# Reading a binder interface on Cas2, one mutation at a time

The surface to be covered is an exposed strand of the target, together with the strands and loops beside it and a short stretch near the chain's end. It is a mixed surface: greasy and aromatic side chains sit close to charged ones, and the strand's backbone is free to pair with a strand from a partner. The target is the CRISPR-associated endoribonuclease Cas2 from Shewanella, and the binder is a small protein of 63 residues. Every structure and every binding outcome below comes from computation; nothing has been measured at the bench.

Target sequence: MSNHKYQFLICYDIREPRRLQKLQRLLRRHCLKLQASVYLFKGNSQAGESLRQQISQHIDRRQDDVRVYQLSLHCLCEFYGLLPWPKEIFYADLPVFRHQPLIAHAAQAK

Starting binder sequence: MKEIEYNVILIVPLSAKKEVPEIIKEKVEEAKKLGVKNLRRKIFELPRSGTIIVLITGIKPEQ

Computed backbone of the complex, before any changes:
């Protein structure tokens, strides 16, 4: 059985700097950073559930916003604006990641 | 008769908030051309991260 059947995006907005630092340290150990506040987890279901529990232990639900989006084979993720990585990133099994410029804004600058 | 999830996640910088309605319109039209049904849209702003998350979901025929 493949060990990378669970993939999810973690997007966050942490109010308190110490909680932010601790969460970022947790995510760097287990995830690939895609953007300043966006990480990708790839692993098995048990590792994924463990990470979700640890994330919940590092946040204050009244002040922080953390969103976890489980990705399927048919999920498309599109990033707008500047990316901290090459334009195309190959992630086996999932999902199609696309970088979209802000074309409508640029085309209508006239 | 097999249907699968349609999931699109858009990550947009908050500085481009004015572009979000047109981006959503384009993605919804794209989804309709693919035959996606039960379209739902949710928009979440993460102001400290400077990010807007748009979730567009539905179901579509496989193929």
């Amino acid at each position: 059985m493949s060990n990378h059947k669970y993939q999810f995006l973690i997007c966050y907005d942490i109010r308190e700097p110490r909680r932010l630092q601790k969460l970022q340290r947790l995510l760097r150990r287990h995830c690939l950073k895609l953007q300043a506040s966006v990480y990708l987890f790839k692993g098995n279901s048990q590792a994924g559930e463990s990470l979700r529990q640890q994330i919940s232990q590092h946040i204050d639900r009244r002040q922080d916003d953390v969103r976890v989006y489980q990705l399927s084979l048919h999920c498309l993720c599109e990033f707008y604006g500047l990316l901290p990585w090459p334009k195309e990133i190959f992630y086996a099994d999932l999902p199609v990641f696309r970088h979209q410029p802000l074309i409508a804004h640029a085309a209508q600058a006239k | 008769m097999k249907e699968i999830e349609y999931n699109v996640i858009l990550i947009v910088p908050l500085s481009a908030k004015k572009e979000v309605p047109e981006i959503i319109k384009e993605k919804v039209e794209e989804a309709k051309k693919l035959g996606v049904k039960n379209l739902r849209r949710k928009i979440f702003e993460l102001p400290r991260s400077g990010t807007i998350i748009v979730l567009i979901t539905g179901i579509k025929p496989e193929q």

In the starting model, strand 1 of the binder runs along target residues Cys75 to Tyr80, and the two backbones hydrogen-bond to each other. Binder Ile9 touches target Tyr69, Cys75 and Cys77, while binder Ile11 lies against target Phe79. Strands 2 and 3 of the binder cover target Cys11, Asp13, Asp65, Arg67 and Tyr69. Helix 1 of the binder sits near target Tyr80 and Glu78, with the target's Leu102 to Ala104 close by.

Each step below changes the reference, meaning the best design so far. Try to answer each question before reading on.

## Strand 1 along the target strand

Q: Step 1 makes the mutation Ile9Val in the middle of binder strand 1, trimming a greasy side chain by one carbon. Does the design improve?

A: It ranks lower than the starting design, which remains the reference. Ile9 touches target Tyr69, Cys75 and Cys77; Val9 keeps the backbone hydrogen bonds to target Leu76 and Glu78 but loses all three side-chain contacts. The likely reason is size, since the shorter side chain fills less of this greasy patch.

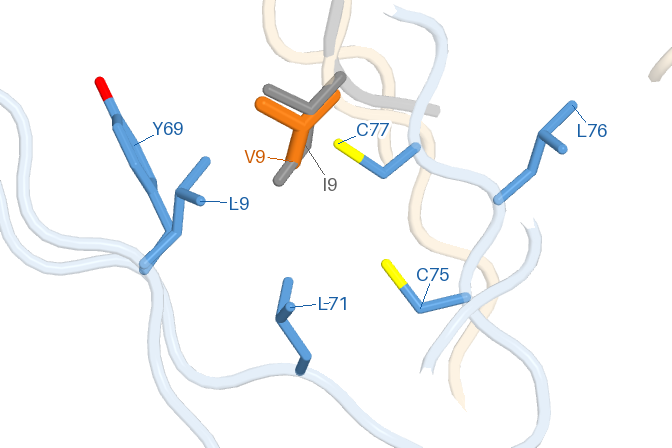
Close-up of Ile9Val, with the old side chain in gray, the new one in orange and target residues, including Tyr69, Cys75 and Cys77, in blue. Only one of the repeated predictions is pictured each time, with dashes for its possible hydrogen bonds; the text follows the consensus of the predictions, so the two can differ.

Q: Step 2 combines Leu10Phe/Glu22Asp/Ile53Leu, in strand 1, helix 1 and strand 3 of the binder. What do the three do together?

A: The combination is predicted to be badly damaging, and the reference stays as it is. Before the change, Leu10 touches target Glu78 and Tyr80, Ile53 touches target Cys11 and Tyr69, and Glu22 has no lasting contact. Afterwards the model no longer settles on a trustworthy placement of the binder, so there are no new contacts to interpret. The three mutations arrive together, and the blame cannot be divided among them.

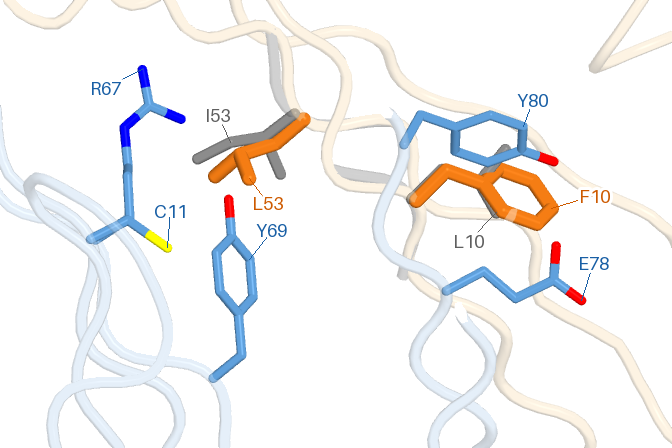
Close-up of Leu10Phe and Ile53Leu, with target residues Cys11, Arg67, Tyr69, Glu78 and Tyr80.

## Helix 1 near the target's chain end

Q: Step 3 makes Glu26Lys on binder helix 1, turning a negative charge into a positive one. Is that a help or a hindrance?

A: Computed binding goes up, and Lys26 is carried forward in the new reference. Glu26 has no steady contact with the target, and Lys26 only grazes target Ile103. Elsewhere on the helix, binder Glu19 now touches target Leu102. These contacts are too slim to account for the gain, so its cause stays open.

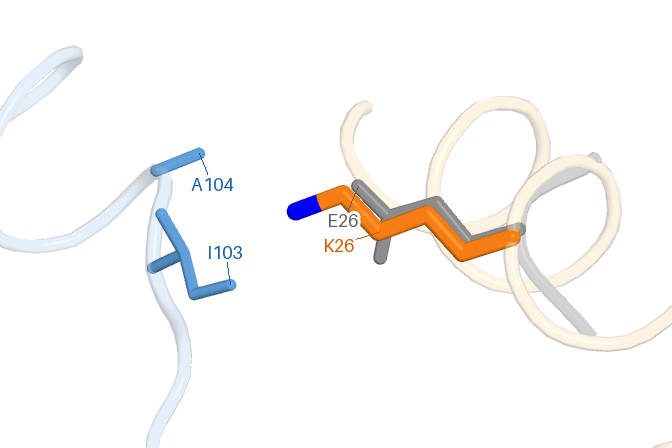
Close-up of Glu26Lys, with target residues Ile103 and Ala104.

## Strands 1 and 2 over the sheet, with the helix alongside

Q: Step 4 makes Ile11Ser in binder strand 1, replacing a greasy side chain with a small polar one. How does it fare?

A: The mutation is predicted to bind worse, so Ile11 stays in the reference. Ser11 keeps the backbone hydrogen bonds to target Glu78 and Tyr80 and still touches target Phe79. It even adds a hydrogen bond to target Gln35. That new bond does not appear to pay for the greasy bulk given up, which is the probable cost here.

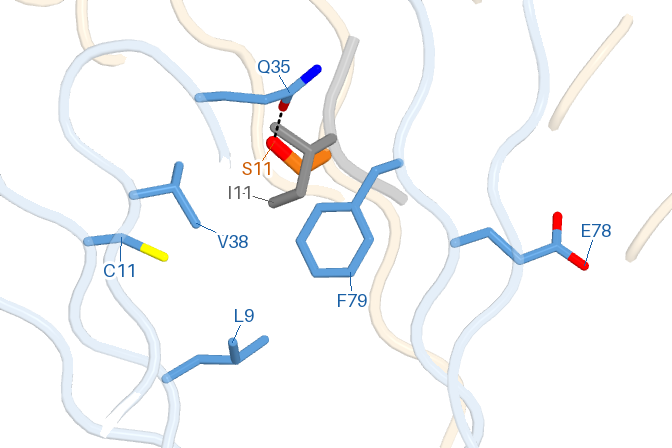
Close-up of Ile11Ser, with target residues Gln35, Val38, Glu78 and Phe79 among those drawn.

Q: Step 5 combines Asn7Gln/Val12Ile in strand 1 with Leu46Phe in strand 2. Do a longer amide, a larger greasy side chain and an aromatic ring serve this surface?

A: Together they give a predicted gain, and all three enter the reference. Gln7 keeps the contact with target Cys75 and the backbone pairing with Leu76, and its side chain adds hydrogen bonds to Ser72 and to the backbone of Gln70 and Ser72. Ile12 still touches target Tyr80. Phe46 keeps target Cys11 and Asp13, gains Tyr12 and Arg67, and gives up Asp65. There are losses too: binder Ile4 leaves target His74, and Ile9 leaves Tyr69 and Cys77. The added reach and bulk may explain the net gain, but no single mutation can claim it.

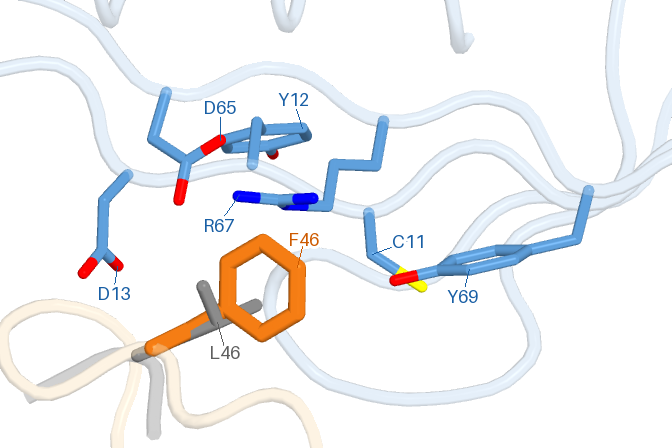
Close-up of Leu46Phe, with target residues Cys11, Tyr12, Asp13, Asp65, Arg67 and Tyr69.

Q: Step 6 combines Pro13Phe at the end of strand 1 with Ile23Phe/Lys27Leu on helix 1. Does more greasy surface help here?

A: The design ranks far lower, and none of the three is kept. In the reference, Pro13 touches target Tyr80 and Leu102, Ile23 touches Tyr80, and Lys27 forms a salt bridge with Glu78 while lying near the positive Arg98. With the mutations, the model gives no dependable placement. Losing the charge pair with Glu78 may contribute, but the step does not separate that from the two new rings.

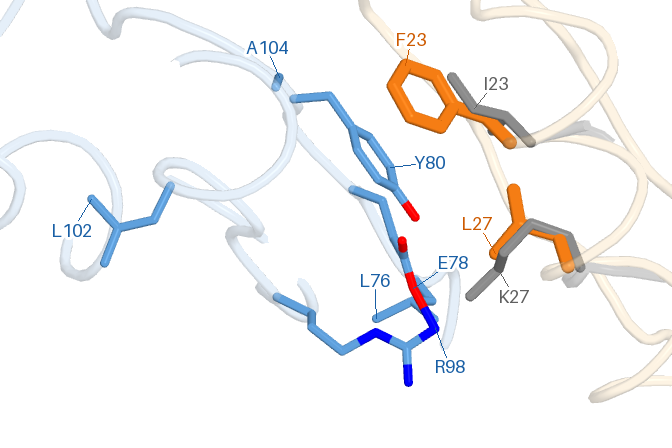
Close-up of Ile23Phe and Lys27Leu, with target residues Glu78, Tyr80, Arg98 and Leu102 among those drawn.

Q: Step 7 returns to position 11 with Ile11Leu, which keeps the size and greasiness but changes where the side chain branches. Is leucine an equal substitute?

A: No: a large predicted loss follows, and Ile11 stays. Leu11 actually touches more of the target, adding Gln35 and Val38 to Phe79, and the backbone pairing holds. Binder Gln7 also picks up target Leu71. The contacts therefore do not explain the drop; side-chain shape is a possible cause, since size and greasiness barely change.

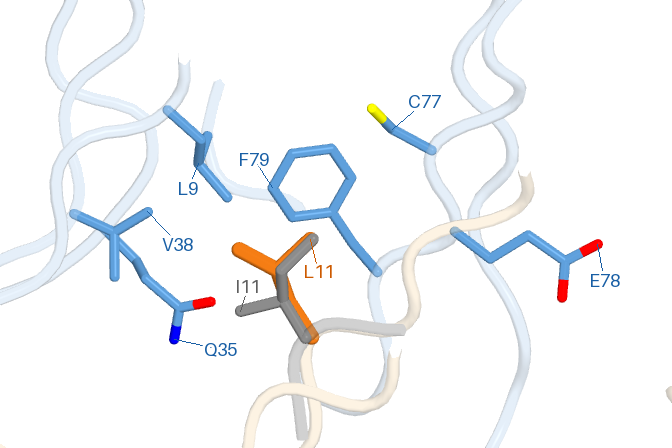
Close-up of Ile11Leu, with target residues Gln35, Val38 and Phe79 among those drawn.

Q: Step 8 repeats Ile9Val, now with Gln7, Ile12, Phe46 and Lys26 around it. Does the new setting change the answer?

A: Valine again ranks lower, and Ile9 remains in the reference. In this setting Ile9 touches target Leu9 and Cys75; Val9 keeps Cys75 and the backbone hydrogen bonds but loses Leu9. Gln7 gains target Leu71, without rescuing the design. As in step 1, the smaller side chain probably leaves greasy surface less well covered.

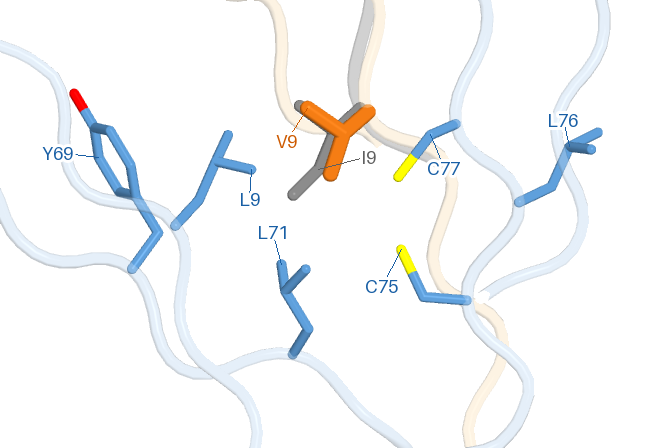
Close-up of Ile9Val in the later reference, with target residues Leu9, Tyr69, Leu71, Cys75, Leu76 and Cys77.

## Strand 2 and the loop after it

Q: Step 9 makes Ile43Val in binder strand 2. How much does this trim matter?

A: Computed binding is essentially unchanged, and the reference keeps Ile43. Neither side chain has a steady contact with the target, which fits the flat result.

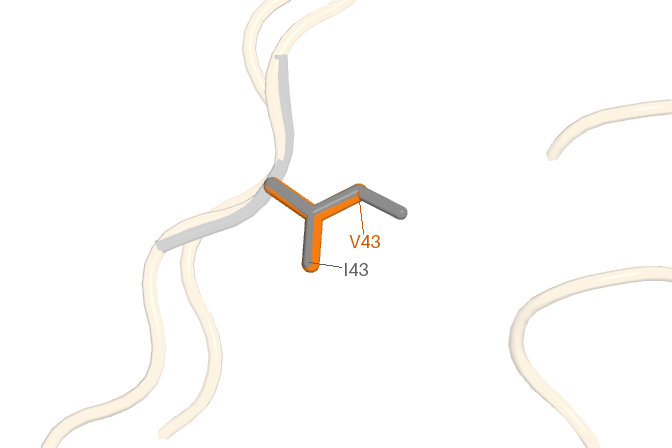
Close-up of Ile43Val, where no target residue is close enough to be drawn.

Q: Step 10 combines Ile9Val in strand 1, Phe46Trp in strand 2 and Arg48Lys in the loop that follows. Can a larger ring change the balance?

A: The trio is predicted to be severely damaging, and the reference is unchanged. Trp46 reaches more of the target than Phe46 does, adding Asp65, Val66 and Tyr69, with a hydrogen bond to Tyr69. Around it, however, other contacts go. Binder Phe44 leaves target Arg67, Ser49 loses its side-chain hydrogen bonds to Asp13 and to the backbone of Tyr12, and residue 48 loses its backbone hydrogen bond to Asp13. Val9 again misses target Leu9. Ile9Val is already unfavorable alone, while the shares of Trp46 and Lys48 remain unknown.

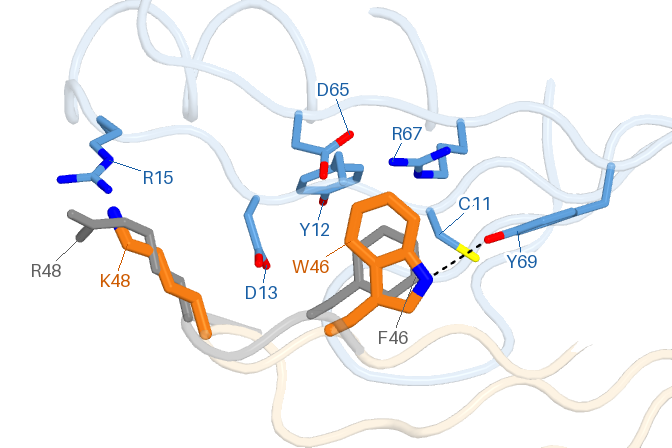
Close-up of Phe46Trp and Arg48Lys, with target residues Cys11, Tyr12, Asp13, Arg15, Asp65, Arg67 and Tyr69.

## Strand 1 and helix 1, between Tyr69 and Tyr80

Q: Step 11 makes Ile9Gln, placing a polar amide at the center of strand 1. Will the target accept it?

A: Computed binding goes down sharply, and Ile9 is retained. Gln9 touches target Tyr69 but loses Leu9 and Cys75, although the backbone hydrogen bonds persist. A polar side chain probably suits this greasy patch poorly.

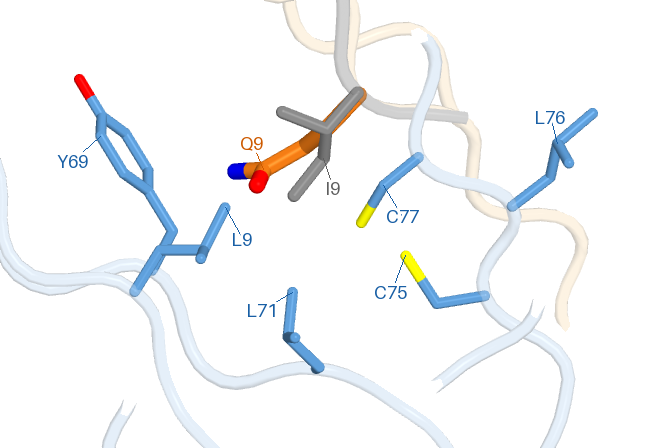
Close-up of Ile9Gln, with target residues Leu9, Tyr69, Cys75 and Cys77 among those drawn.

Q: Step 12 makes Ile23Val on binder helix 1, another one-carbon trim. Does it matter here?

A: It does: the design is predicted to bind worse, and Ile23 stays. Both side chains touch target Tyr80, so the list of contacts looks the same. Valine's smaller greasy surface against that ring may be the difference.

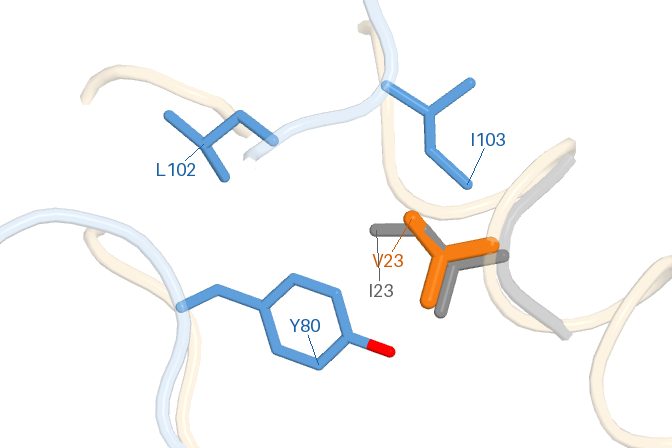
Close-up of Ile23Val, with target residues Tyr80, Leu102 and Ile103.

Q: Step 13 combines Gln7Glu in strand 1 with Glu19Ile/Ile23Trp on helix 1. What becomes of the design?

A: It falls far below the reference, which keeps its own residues at all three positions. There, Gln7 hydrogen-bonds to target Ser72 and to the backbone of Gln70 and Ser72, Glu19 hydrogen-bonds to the backbone of Ile103 and Ala104, and Ile23 touches Tyr80. After the change the modelled placement is unreliable, and the step cannot show which mutation does the harm.

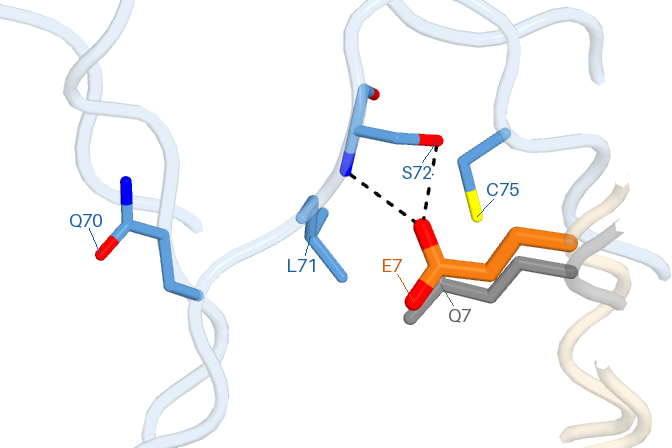
Close-up of Gln7Glu, with target residues Gln70, Leu71, Ser72 and Cys75.

## Strand 2 at Arg67, and the outer contacts

Q: Step 14 makes Phe44Asp in binder strand 2, exchanging an aromatic ring for a small negative charge. Is the ring missed?

A: The mutation is predicted to be advantageous, and Asp44 joins the reference. Phe44 touches target Arg67 and Tyr69. Asp44 still touches both, and adds a salt bridge with Arg67 and a hydrogen bond to Tyr69. Opposite charges meeting at Arg67 offer a plausible reason. Nearby, binder Ile9 regains target Tyr69 and Thr51 touches Cys11, though binder Lys42 now sits near the equally positive Arg67.

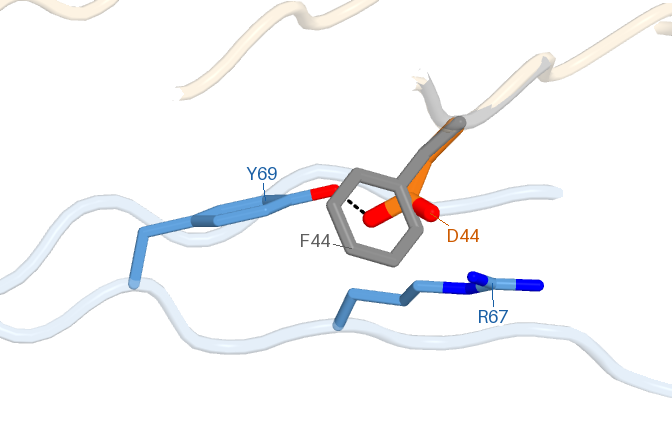
Close-up of Phe44Asp, with target residues Arg67 and Tyr69.

Q: Step 15 makes Ile12Gln in binder strand 1. Can an amide take over from the greasy side chain?

A: A predicted loss results, and Ile12 stays. Gln12 still touches target Tyr80, while neighboring Ile9 exchanges Tyr69 for Leu71. Swapping greasy surface for a polar group beside the Tyr80 ring is the likely drawback.

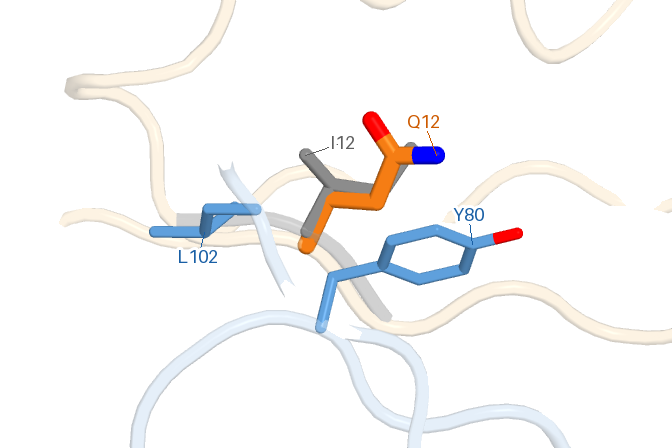
Close-up of Ile12Gln, with target residues Tyr80 and Leu102.

Q: Step 16 makes Arg48Asp in the binder loop after strand 2, a full reversal of charge. Which way does it tip the design?

A: Neither way: the mutation is predicted to be tolerated, and the reference keeps Arg48. The backbone hydrogen bond from residue 48 to target Asp13 survives. Arg48 lies near the positive target Arg15, whereas Asp48 lies near the negative Asp13, so one unfavorable charge pairing may simply replace another.

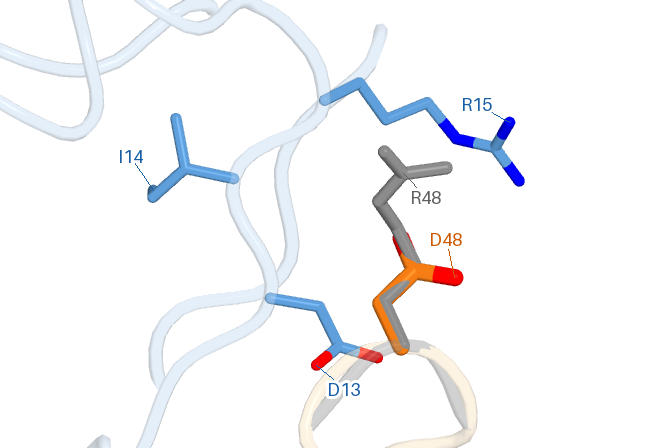
Close-up of Arg48Asp, with target residues Asp13, Ile14 and Arg15.

Q: Step 17 makes Glu19Arg on binder helix 1, again reversing a charge. Does it shift the result?

A: The design holds level with the reference, which keeps Glu19. Glu19 touches target Leu102, Ile103 and Ala104 and hydrogen-bonds to the backbone of the last two; Arg19 retains only a light touch on Leu102. The unchanged rank suggests those contacts add little to computed binding, though the model does not show why.

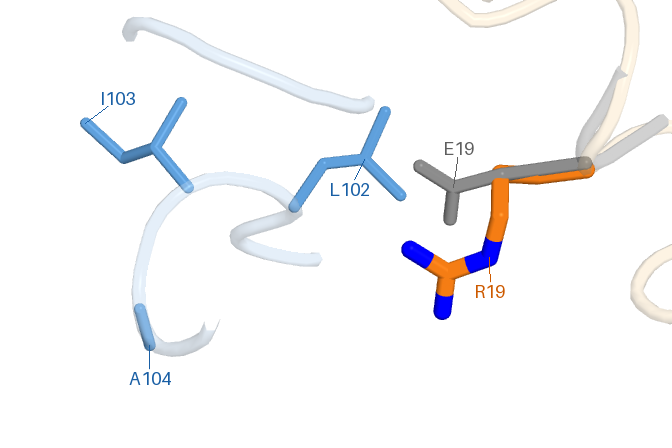
Close-up of Glu19Arg, with target residues Leu102, Ile103 and Ala104.

The best design overall is therefore the reference from step 14. It carries Asn7Gln/Val12Ile/Glu26Lys/Phe44Asp/Leu46Phe and is predicted to bind far better than the starting design.

Final binder sequence: MKEIEYQVILIIPLSAKKEVPEIIKKKVEEAKKLGVKNLRRKIDEFPRSGTIIVLITGIKPEQ

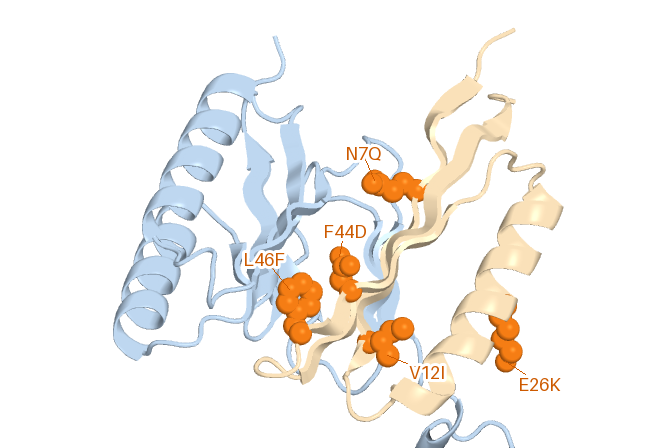
The whole final complex, with the target in pale blue, the binder in pale orange and the side chains that differ from the start as orange spheres.

## What this target wants from a binder

The predictions favor a binder strand paired with target residues Leu76 to Tyr80 and carrying isoleucine at positions 9, 11 and 12. Position 9 wants full greasy bulk: valine falls short in both settings, and glutamine does worse. Position 11 accepts neither serine nor leucine, so backbone pairing and extra contacts are not enough on their own. At position 12, glutamine is unfavorable beside target Tyr80. On the helix, position 23 prefers isoleucine to valine against that same ring.

Polar and charged groups pay off where the target offers them a partner. Aspartate at position 44 faces Arg67 and is favored over phenylalanine. Glutamine at 7 and phenylalanine at 46 belong to a helpful set that also includes isoleucine at 12, so their separate worth is unproven. Lysine at 26 is favored over glutamate for reasons the contacts leave unclear.

Positions 19, 43 and 48 tolerate the single changes tried, and offer some freedom. What the predictions advise against is trimming or polarizing the greasy side chains at 9, 12 and 23, or judging a mutation by its number of contacts alone. Larger rings at 10, 13, 23 and 46 appear only in combinations that fail, which calls for caution and for testing each one singly.